A nanobody against a DipZ C-terminal domain

A tryptophan lies among the β-strands of the target, a DipZ thioredoxin-like C-terminal domain-containing protein from Pseudomonadota, in a site that mixes aromatic and aliphatic side chains with polar loops. The structures and binding effects described here are model predictions, and experiments might show otherwise.

Target: MGFVSPEGLRADAANAYSISQPGVNEWSLSGTWTIGAERAVLDKPDGSIVYRFSARDLHLVLGPGFRGKPVPFQVTIDGKAPGSDRGADADADGNGTVTSTRLYQLVRQSGDVEERTFEIRFFDSGVEAYAFTFG

Starting nanobody: QVQLVESGGGLVQPGGSLRLSCAASGFTFSDRFTSWVRQAPGEGFEWVSSILRDGETDDGDSAKGRFTTSRDDAKNTLYLQMSNLQPEDTGVYYCATIEIELLFPGTISWGQGTQVTVSS

Computed backbone of the complex, before any changes:
Amino acid sequence: MGFVSPEGLRADAANAYSISQPGVNEWSLSGTWTIGAERAVLDKPDGSIVYRFSARDLHLVLGPGFRGKPVPFQVTIDGKAPGSDRGADADADGNGTVTSTRLYQLVRQSGDVEERTFEIRFFDSGVEAYAFTFG
Amino acid sequence: QVQLVESGGGLVQPGGSLRLSCAASGFTFSDRFTSWVRQAPGEGFEWVSSILRDGETDDGDSAKGRFTTSRDDAKNTLYLQMSNLQPEDTGVYYCATIEIELLFPGTISWGQGTQVTVSS
């Protein structure tokens, strides 16, 4: 499963989670989320997903907030703006918006593929997070 | 083995209609997140629409009001009904599916694509 938040997975109920530093292919959450079988839903504004990966491309399937409300986000790589490592769905500062339920292209490493820590911070509640894919 | 085969593309005049099909094998659409995606000549991929496991759809800006995504679970086939086609809709249309495992790397599978050409 790869989930390393210290609270442990508490399915089908809102729970406050804390970041734990992930190893490769591990992930953790910050904020209050309801974790279901196929998605995690952010219940309160200001939550994050952290993932440590080693791939050229990082993608994430996301859906917007309640009644389709857009959810702004910011991506960092190793704590910094992605710059030239941004994917098509984020700007160089890591900013973007979840507007529709689809795959978001968030990181494409421009140089050598390295092990990096990805973080995405969501500023409004209701965002739905489904799955990572890597290229 | 997961396979997706698109069909139904062709040459149409502006204002015309086409129905694209995506036949699936090796999985059931009700178990996956699936999207229609297109690529115009010399361009990147553009998301067209998504269909969720429960059959609810979400459309991109270019598709709203003109395209309808639907699913026939008995035939394990996804459809894209396109109307009022314009030259900017020209491209290769793909269906792509993602195996969902909660925030864990899923496998993405693509079809070969079907060509849609809109020209007078």
């Amino acid at each position: 499963m790869g989930f390393v938040s210290p609270e442990g997975l508490r399915a089908d109920a809102a729970n406050a989670y804390s970041i734990s530093q992930p190893g490769v292919n591990e992930w953790s959450l910050s904020g209050t989320w309801t974790i279901g079988a196929e998605r995690a839903v952010l219940d309160k504004p200001d939550g994050s997903i952290v993932y440590r990966f080693s791939a050229r491309d990082l993608h994430l399937v996301l859906g917007p907030g309640f009644r389709g409300k857009p959810v702004p986000f910011q991506v960092t790589i190793d704590g910094k703006a992605p710059g030239s490592d941004r994917g098509a769905d984020a700007d160089a500062d890591g900013n973007g918006t979840v507007t529709s339920t689809r795959l978001y292209q968030l990181v494409r490493q421009s140089g050598d593929v390295e092990e990096r820590t990805f973080e995405i911070r969501f500023f409004d509640s209701g965002v739905e997070a489904y799955a990572f894919t890597f290229g | 083995q997961v396979q997706l085969v698109e069909s139904g593309g062709g040459l149409v005049q502006p204002g015309g209609s086409l129905r694209l099909s995506c036949a699936a094998s090796g999985f059931t659409f009700s178990d996956r997140f699936t999207s229609w995606v297109r690529q115009a000549p010399g361009e990147g991929f553009e998301w067209v629409s998504s269909i969720l496991r429960d059959g609810e759809t979400d459309d991109g800006d270019s598709a709203k009001g003109r395209f309808t995504t639907s699913r026939d679970d008995a035939k394990n086939t996804l459809y894209l009904q396109m109307s009022n086609l314009q030259p900017e809709d020209t491209g290769v249309y793909y269906c792509a599916t993602i195996e969902i495992e909660l925030l864990f790397p899923g496998t993405i599978s693509w079809g070969q694509g079907t060509q849609v050409t809109v020209s007078s």

Numbering runs sequentially along each chain, not by an antibody scheme. Each mutant is compared with the parent sequence, the best design up to that point.

1. P105R, in CDR3, ranks better. The proline packs against target Y51 and F134, whereas the arginine only grazes Y130, A131 and F132. The pose shifts: binder F33 gains target Y130, binder L103 gains R39, and binder F104 gains L29, while some contacts with target residues 100–102 lapse. The benefit probably comes from reseating the loop once the rigid proline is gone. R105 enters the parent sequence.

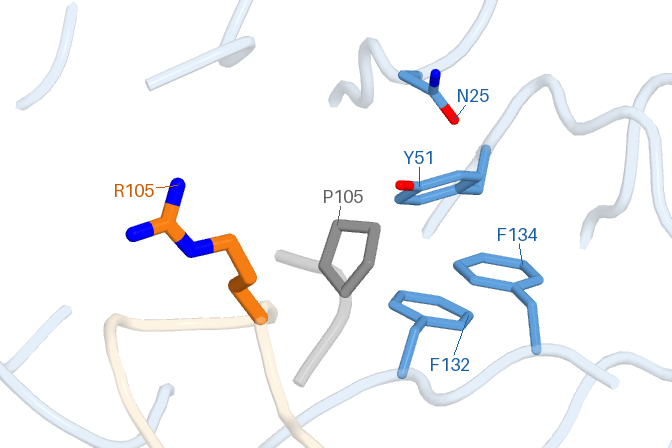
P105R beside target N25, Y51, F132 and F134, with the old side chain gray, the new one orange and target residues blue. Each close-up shows one of several predicted models, with close polar atoms joined by dashes; a bond that most other predictions lack is treated as absent in the text.

2. L103F, in CDR3, is less likely to bind, by the model. The leucine packs on target R39 and makes a backbone hydrogen bond with A37. The phenylalanine lies against target M1 and L9 instead, and binder F104 loses its backbone bond to Y130. The new nonpolar contacts apparently fail to compensate.

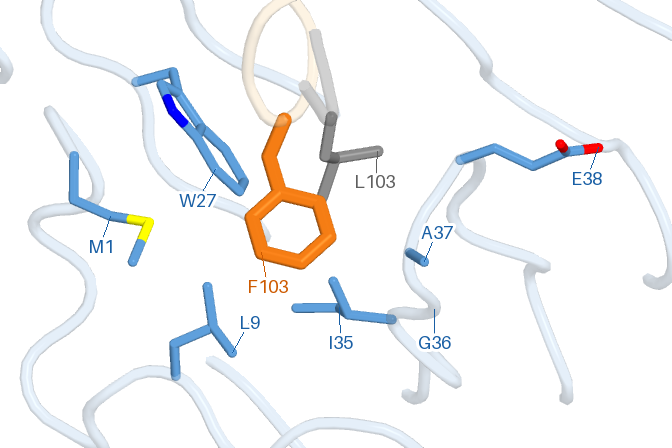
L103F with target M1, L9, W27 and A37.

3. S50N in CDR2 with G106F in CDR3 ranks far worse. In the parent sequence, S50 brushes target T101 and R102, and G106 hydrogen-bonds to the backbone of F132. The mutant has no reliable predicted pose, and the two mutations cannot be judged separately.

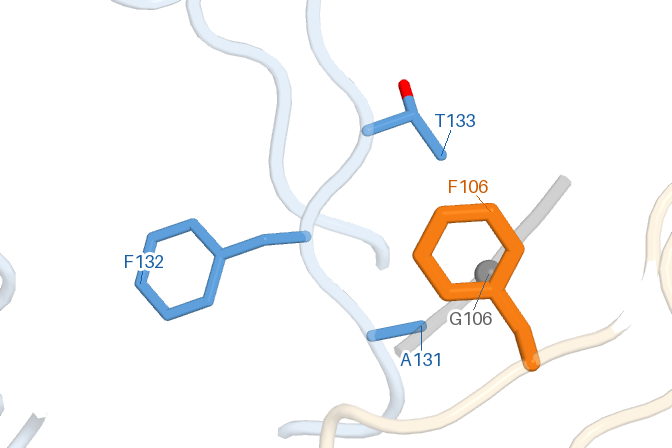
G106F with target A131, F132 and T133.

4. G106R alone is much less likely to bind, by the model, which again cannot place the nanobody with confidence. Glycine's backbone bond to target F132 brings the chains close, plausibly leaving little room for a side chain.

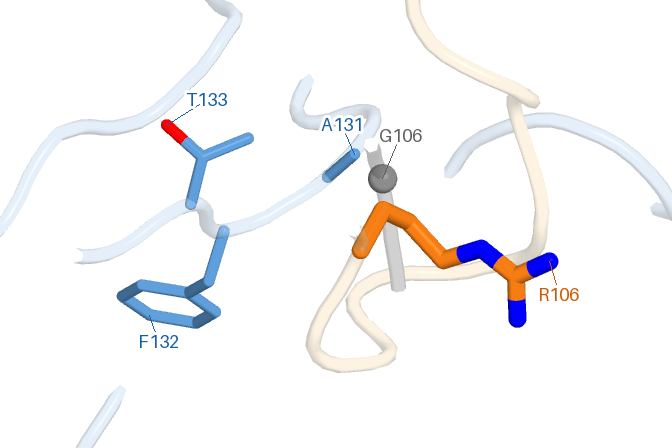
G106R beside target A131, F132 and T133.

5. F33M in CDR1 together with G106N also ranks far worse. The ring of F33 covers target V61, T101 and Y130 in the parent sequence, but no dependable pose emerges for the mutant. Losing the glycine could be enough to explain this, so the methionine's effect remains unknown.

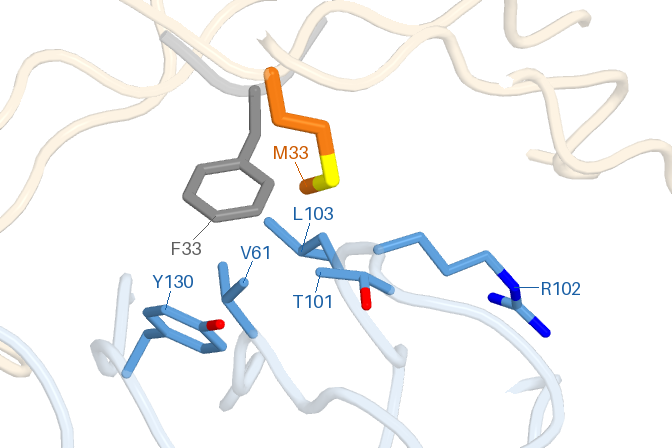
F33M, laid onto the earlier design's pose, with target V61, T101, R102, L103 and Y130.

6. With I98V, in CDR3, the design is more likely to bind, by the model. Valine keeps the isoleucine's packing on target V61 and target L103 and adds T133. One methylene smaller, it may settle more easily against these strands. V98 joins the parent sequence.

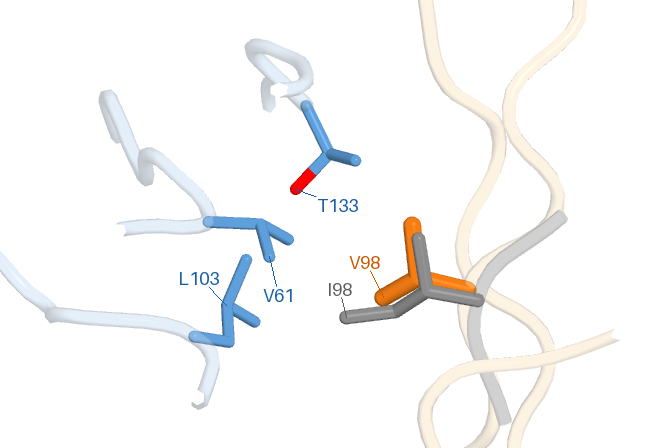
I98V with target V61, L103 and T133.

7. The binder mutation L103P ranks worse. Proline packs on target I35 and A37 but gives up the leucine's R39 contact and backbone bond to A37, while binder V98 loses target L103. Proline has no amide hydrogen and restricts the backbone, either of which could cost that bond.

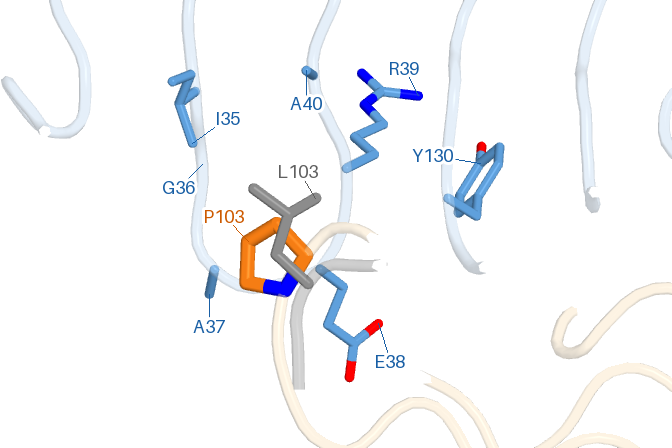
L103P with target I35, A37, R39 and Y130.

8. L102Y, in CDR3, leaves the ranking about level. The leucine scarcely meets target A37 and Y130, and the tyrosine rests on M1. This position seems peripheral, and the parent sequence keeps leucine.

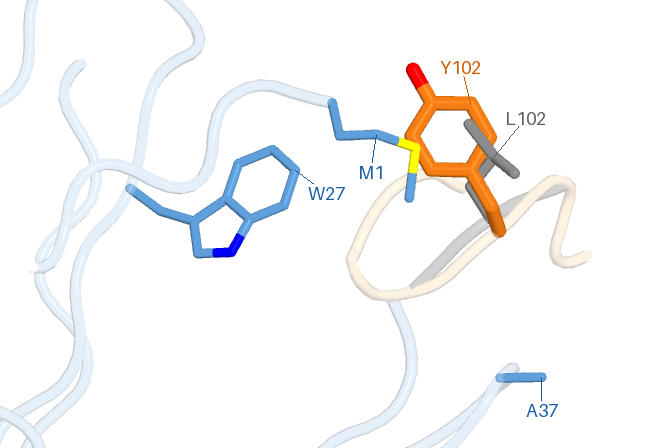
L102Y with target M1, W27 and A37.

9. F104L, in CDR3, makes binding less likely, by the model. Phenylalanine sits among target W27, L29, A40, I49, A129 and F132, with backbone bonds to Y130 and F132. Leucine retains both bonds and packs on Y130, but loses packing on L29, A40 and F132. The larger, flat ring evidently fills this hydrophobic pocket better.

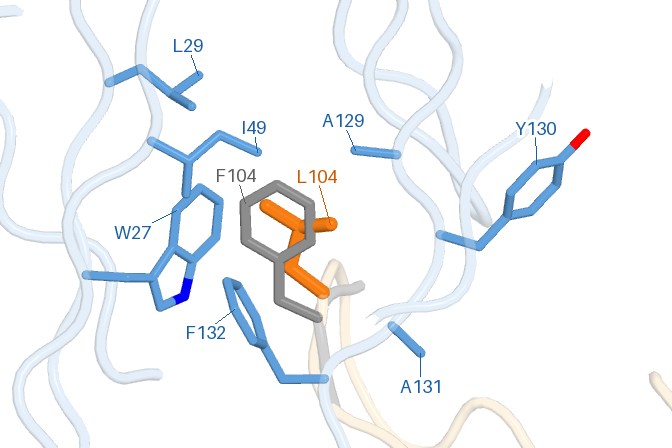
F104L with target W27, L29, I49, A129, Y130 and F132.

10. L52F, in CDR2, ranks worse. Both side chains pack on target T101, so the ring finds no new partner, and the contacts do not explain the decline.

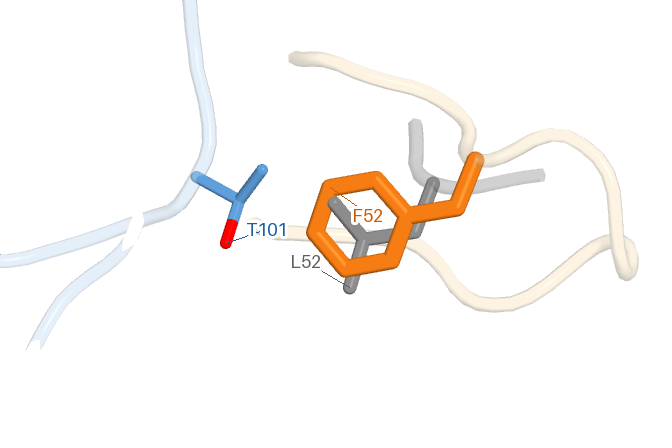
L52F beside target T101.

11. L102R is about as likely to bind as the parent sequence, by the model, and is not retained. Like leucine, arginine only skims target A37 and Y130, and it also brushes M1. Tolerance of both a ring and a charge suggests an exposed position.

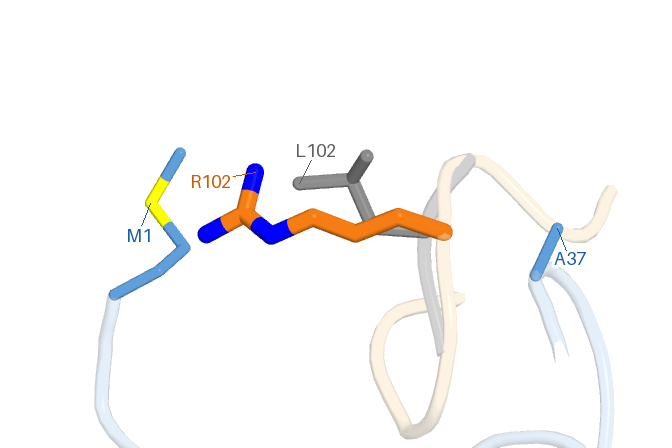
L102R with target M1 and A37.

12. For S50T the ranking is worse. Serine makes only glancing contact with target T101 and R102. Threonine hydrogen-bonds to the T101 backbone, but binder V98 loses its packing on target L103. The added methyl may nudge the interface enough to outweigh the new bond.

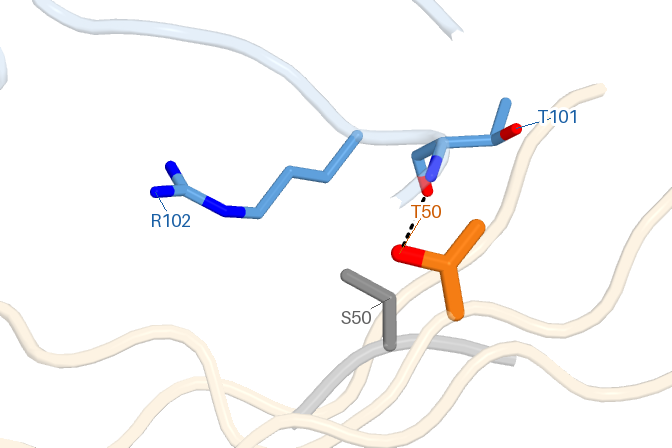
S50T with target T101 and R102.

13. V98F combined with L102I is much less likely to bind, by the model. F98 meets target V61, L103 and T133, as valine does, while I102 has no consistent partner. Binder S50 and D58 gain bonds to the T101 backbone, but binder F33, F45 and L103 lose target Y130, Q105 and R39, respectively. Crowding at 98 would fit the earlier preference for valine, although neither mutation is tested alone.

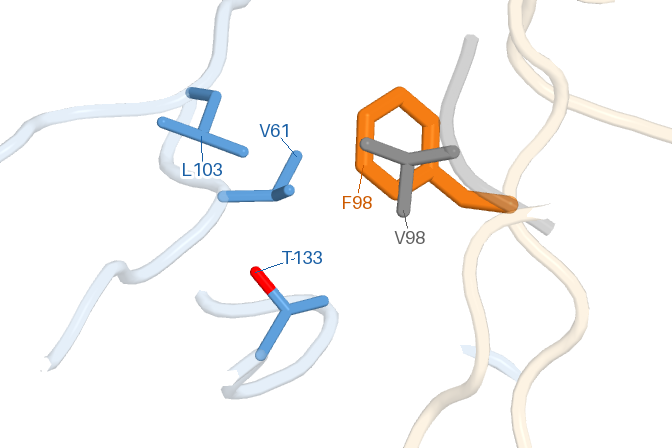
V98F with target V61, L103 and T133.

14. I100V, in CDR3, ranks about the same. Valine preserves the isoleucine's packing on target E38 and A131 and drops Y130, a contact that appears dispensable. The parent sequence keeps isoleucine.

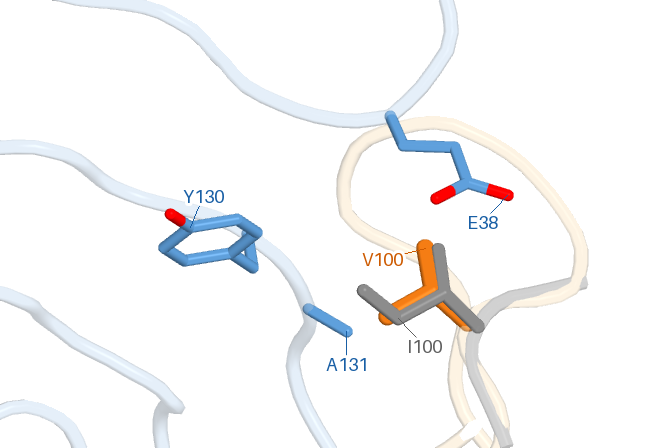
I100V with target E38, Y130 and A131.

15. L103Y in the binder leaves the modelled likelihood of binding essentially unchanged, and leucine stays. Tyrosine trades target R39 for M1, L9, I35 and A37. Binder R105 gains hydrogen bonds to target N25 and Y51, while binder I100 and F104 lose interactions with Y130. Unlike phenylalanine and proline, tyrosine preserves the backbone bond to A37, which may be why it is tolerated.

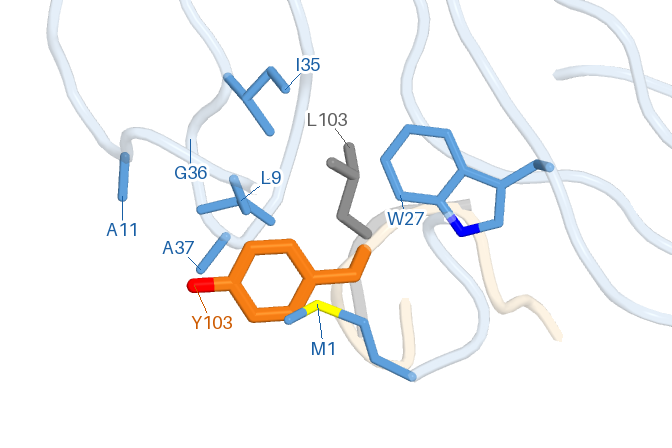
L103Y with target M1, L9, I35 and A37.

16. L52R in CDR2 with I108E in CDR3 ranks better. Arginine packs on target T101, as leucine does. Where isoleucine packs only on target T133, glutamate lies against H59, L103 and T133 and hydrogen-bonds to H59 and T133. A carboxylate suits these histidine and threonine donors and is a plausible source of the gain, though the mutations are not separated. Both enter the parent sequence.

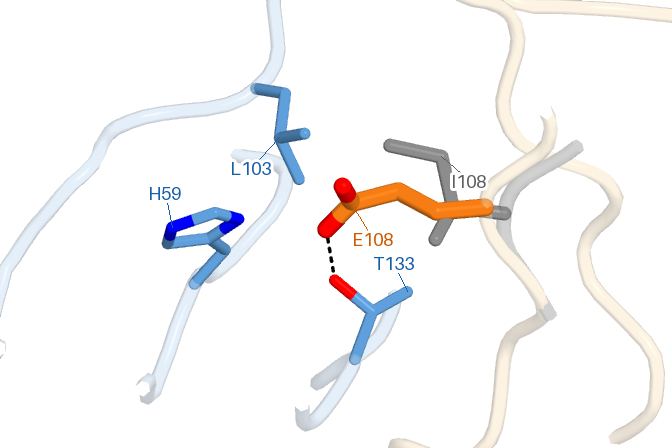
I108E with target H59, L103 and T133.

17. G106V ranks far worse. Valine keeps glycine's backbone bond to target F132 and packs on A131, but the pose shifts. Binder F33, F45 and V98 lose target Y130, Q105 and V61, respectively, while new contacts form at target T101 and R102. Even a modest side chain seems to displace the nanobody, in keeping with the other mutants at 106.

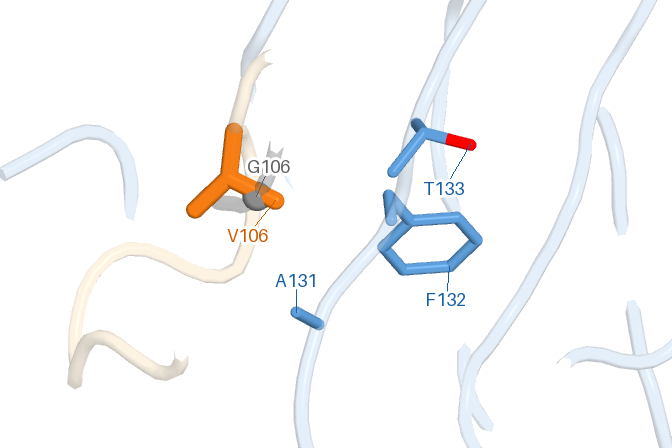
G106V with target A131, F132 and T133.

The best design is the mutant from paragraph 16, carrying L52R, I98V, P105R and I108E. It ranks far better than the starting nanobody, and its interface is predicted with confidence.

Final nanobody: QVQLVESGGGLVQPGGSLRLSCAASGFTFSDRFTSWVRQAPGEGFEWVSSIRRDGETDDGDSAKGRFTTSRDDAKNTLYLQMSNLQPEDTGVYYCATVEIELLFRGTESWGQGTQVTVSS

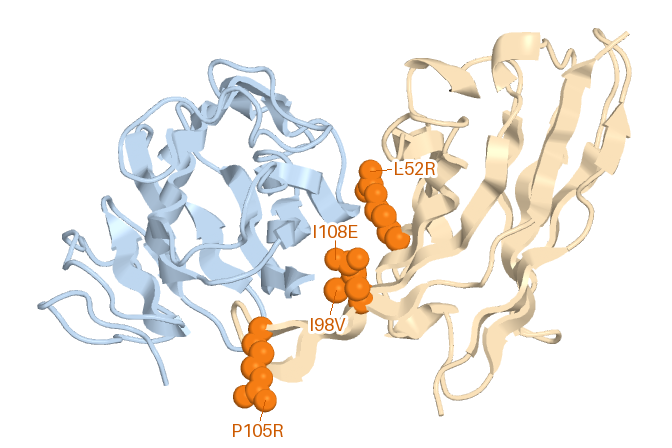
The final complex, with the target pale blue, the binder pale orange and side chains that differ from the start as orange spheres.

The predictions favor a CDR3 that pairs its backbone with target Y130 and F132 and sets phenylalanine 104 into the hydrophobic pocket at target W27, L29 and I49. Binder position 106 calls for glycine, and 105 does better with arginine than proline. At 103, leucine or tyrosine preserves the backbone bond to target A37. Position 98 suits a small branched side chain against target V61 and L103, and glutamate 108, favored in combination with arginine 52, complements target H59 and T133.

Around this core, binder F33 covers target V61, T101 and Y130, and binder R53 forms a salt bridge with E38, though neither is tested in isolation. Binder position 100 accepts isoleucine or valine, and 102 tolerates varied chemistry. The predictions argue against any of the tested side chains at 106, leucine at 104, phenylalanine or proline at 103, threonine at 50, phenylalanine at 52 and, less certainly, bulk at 98.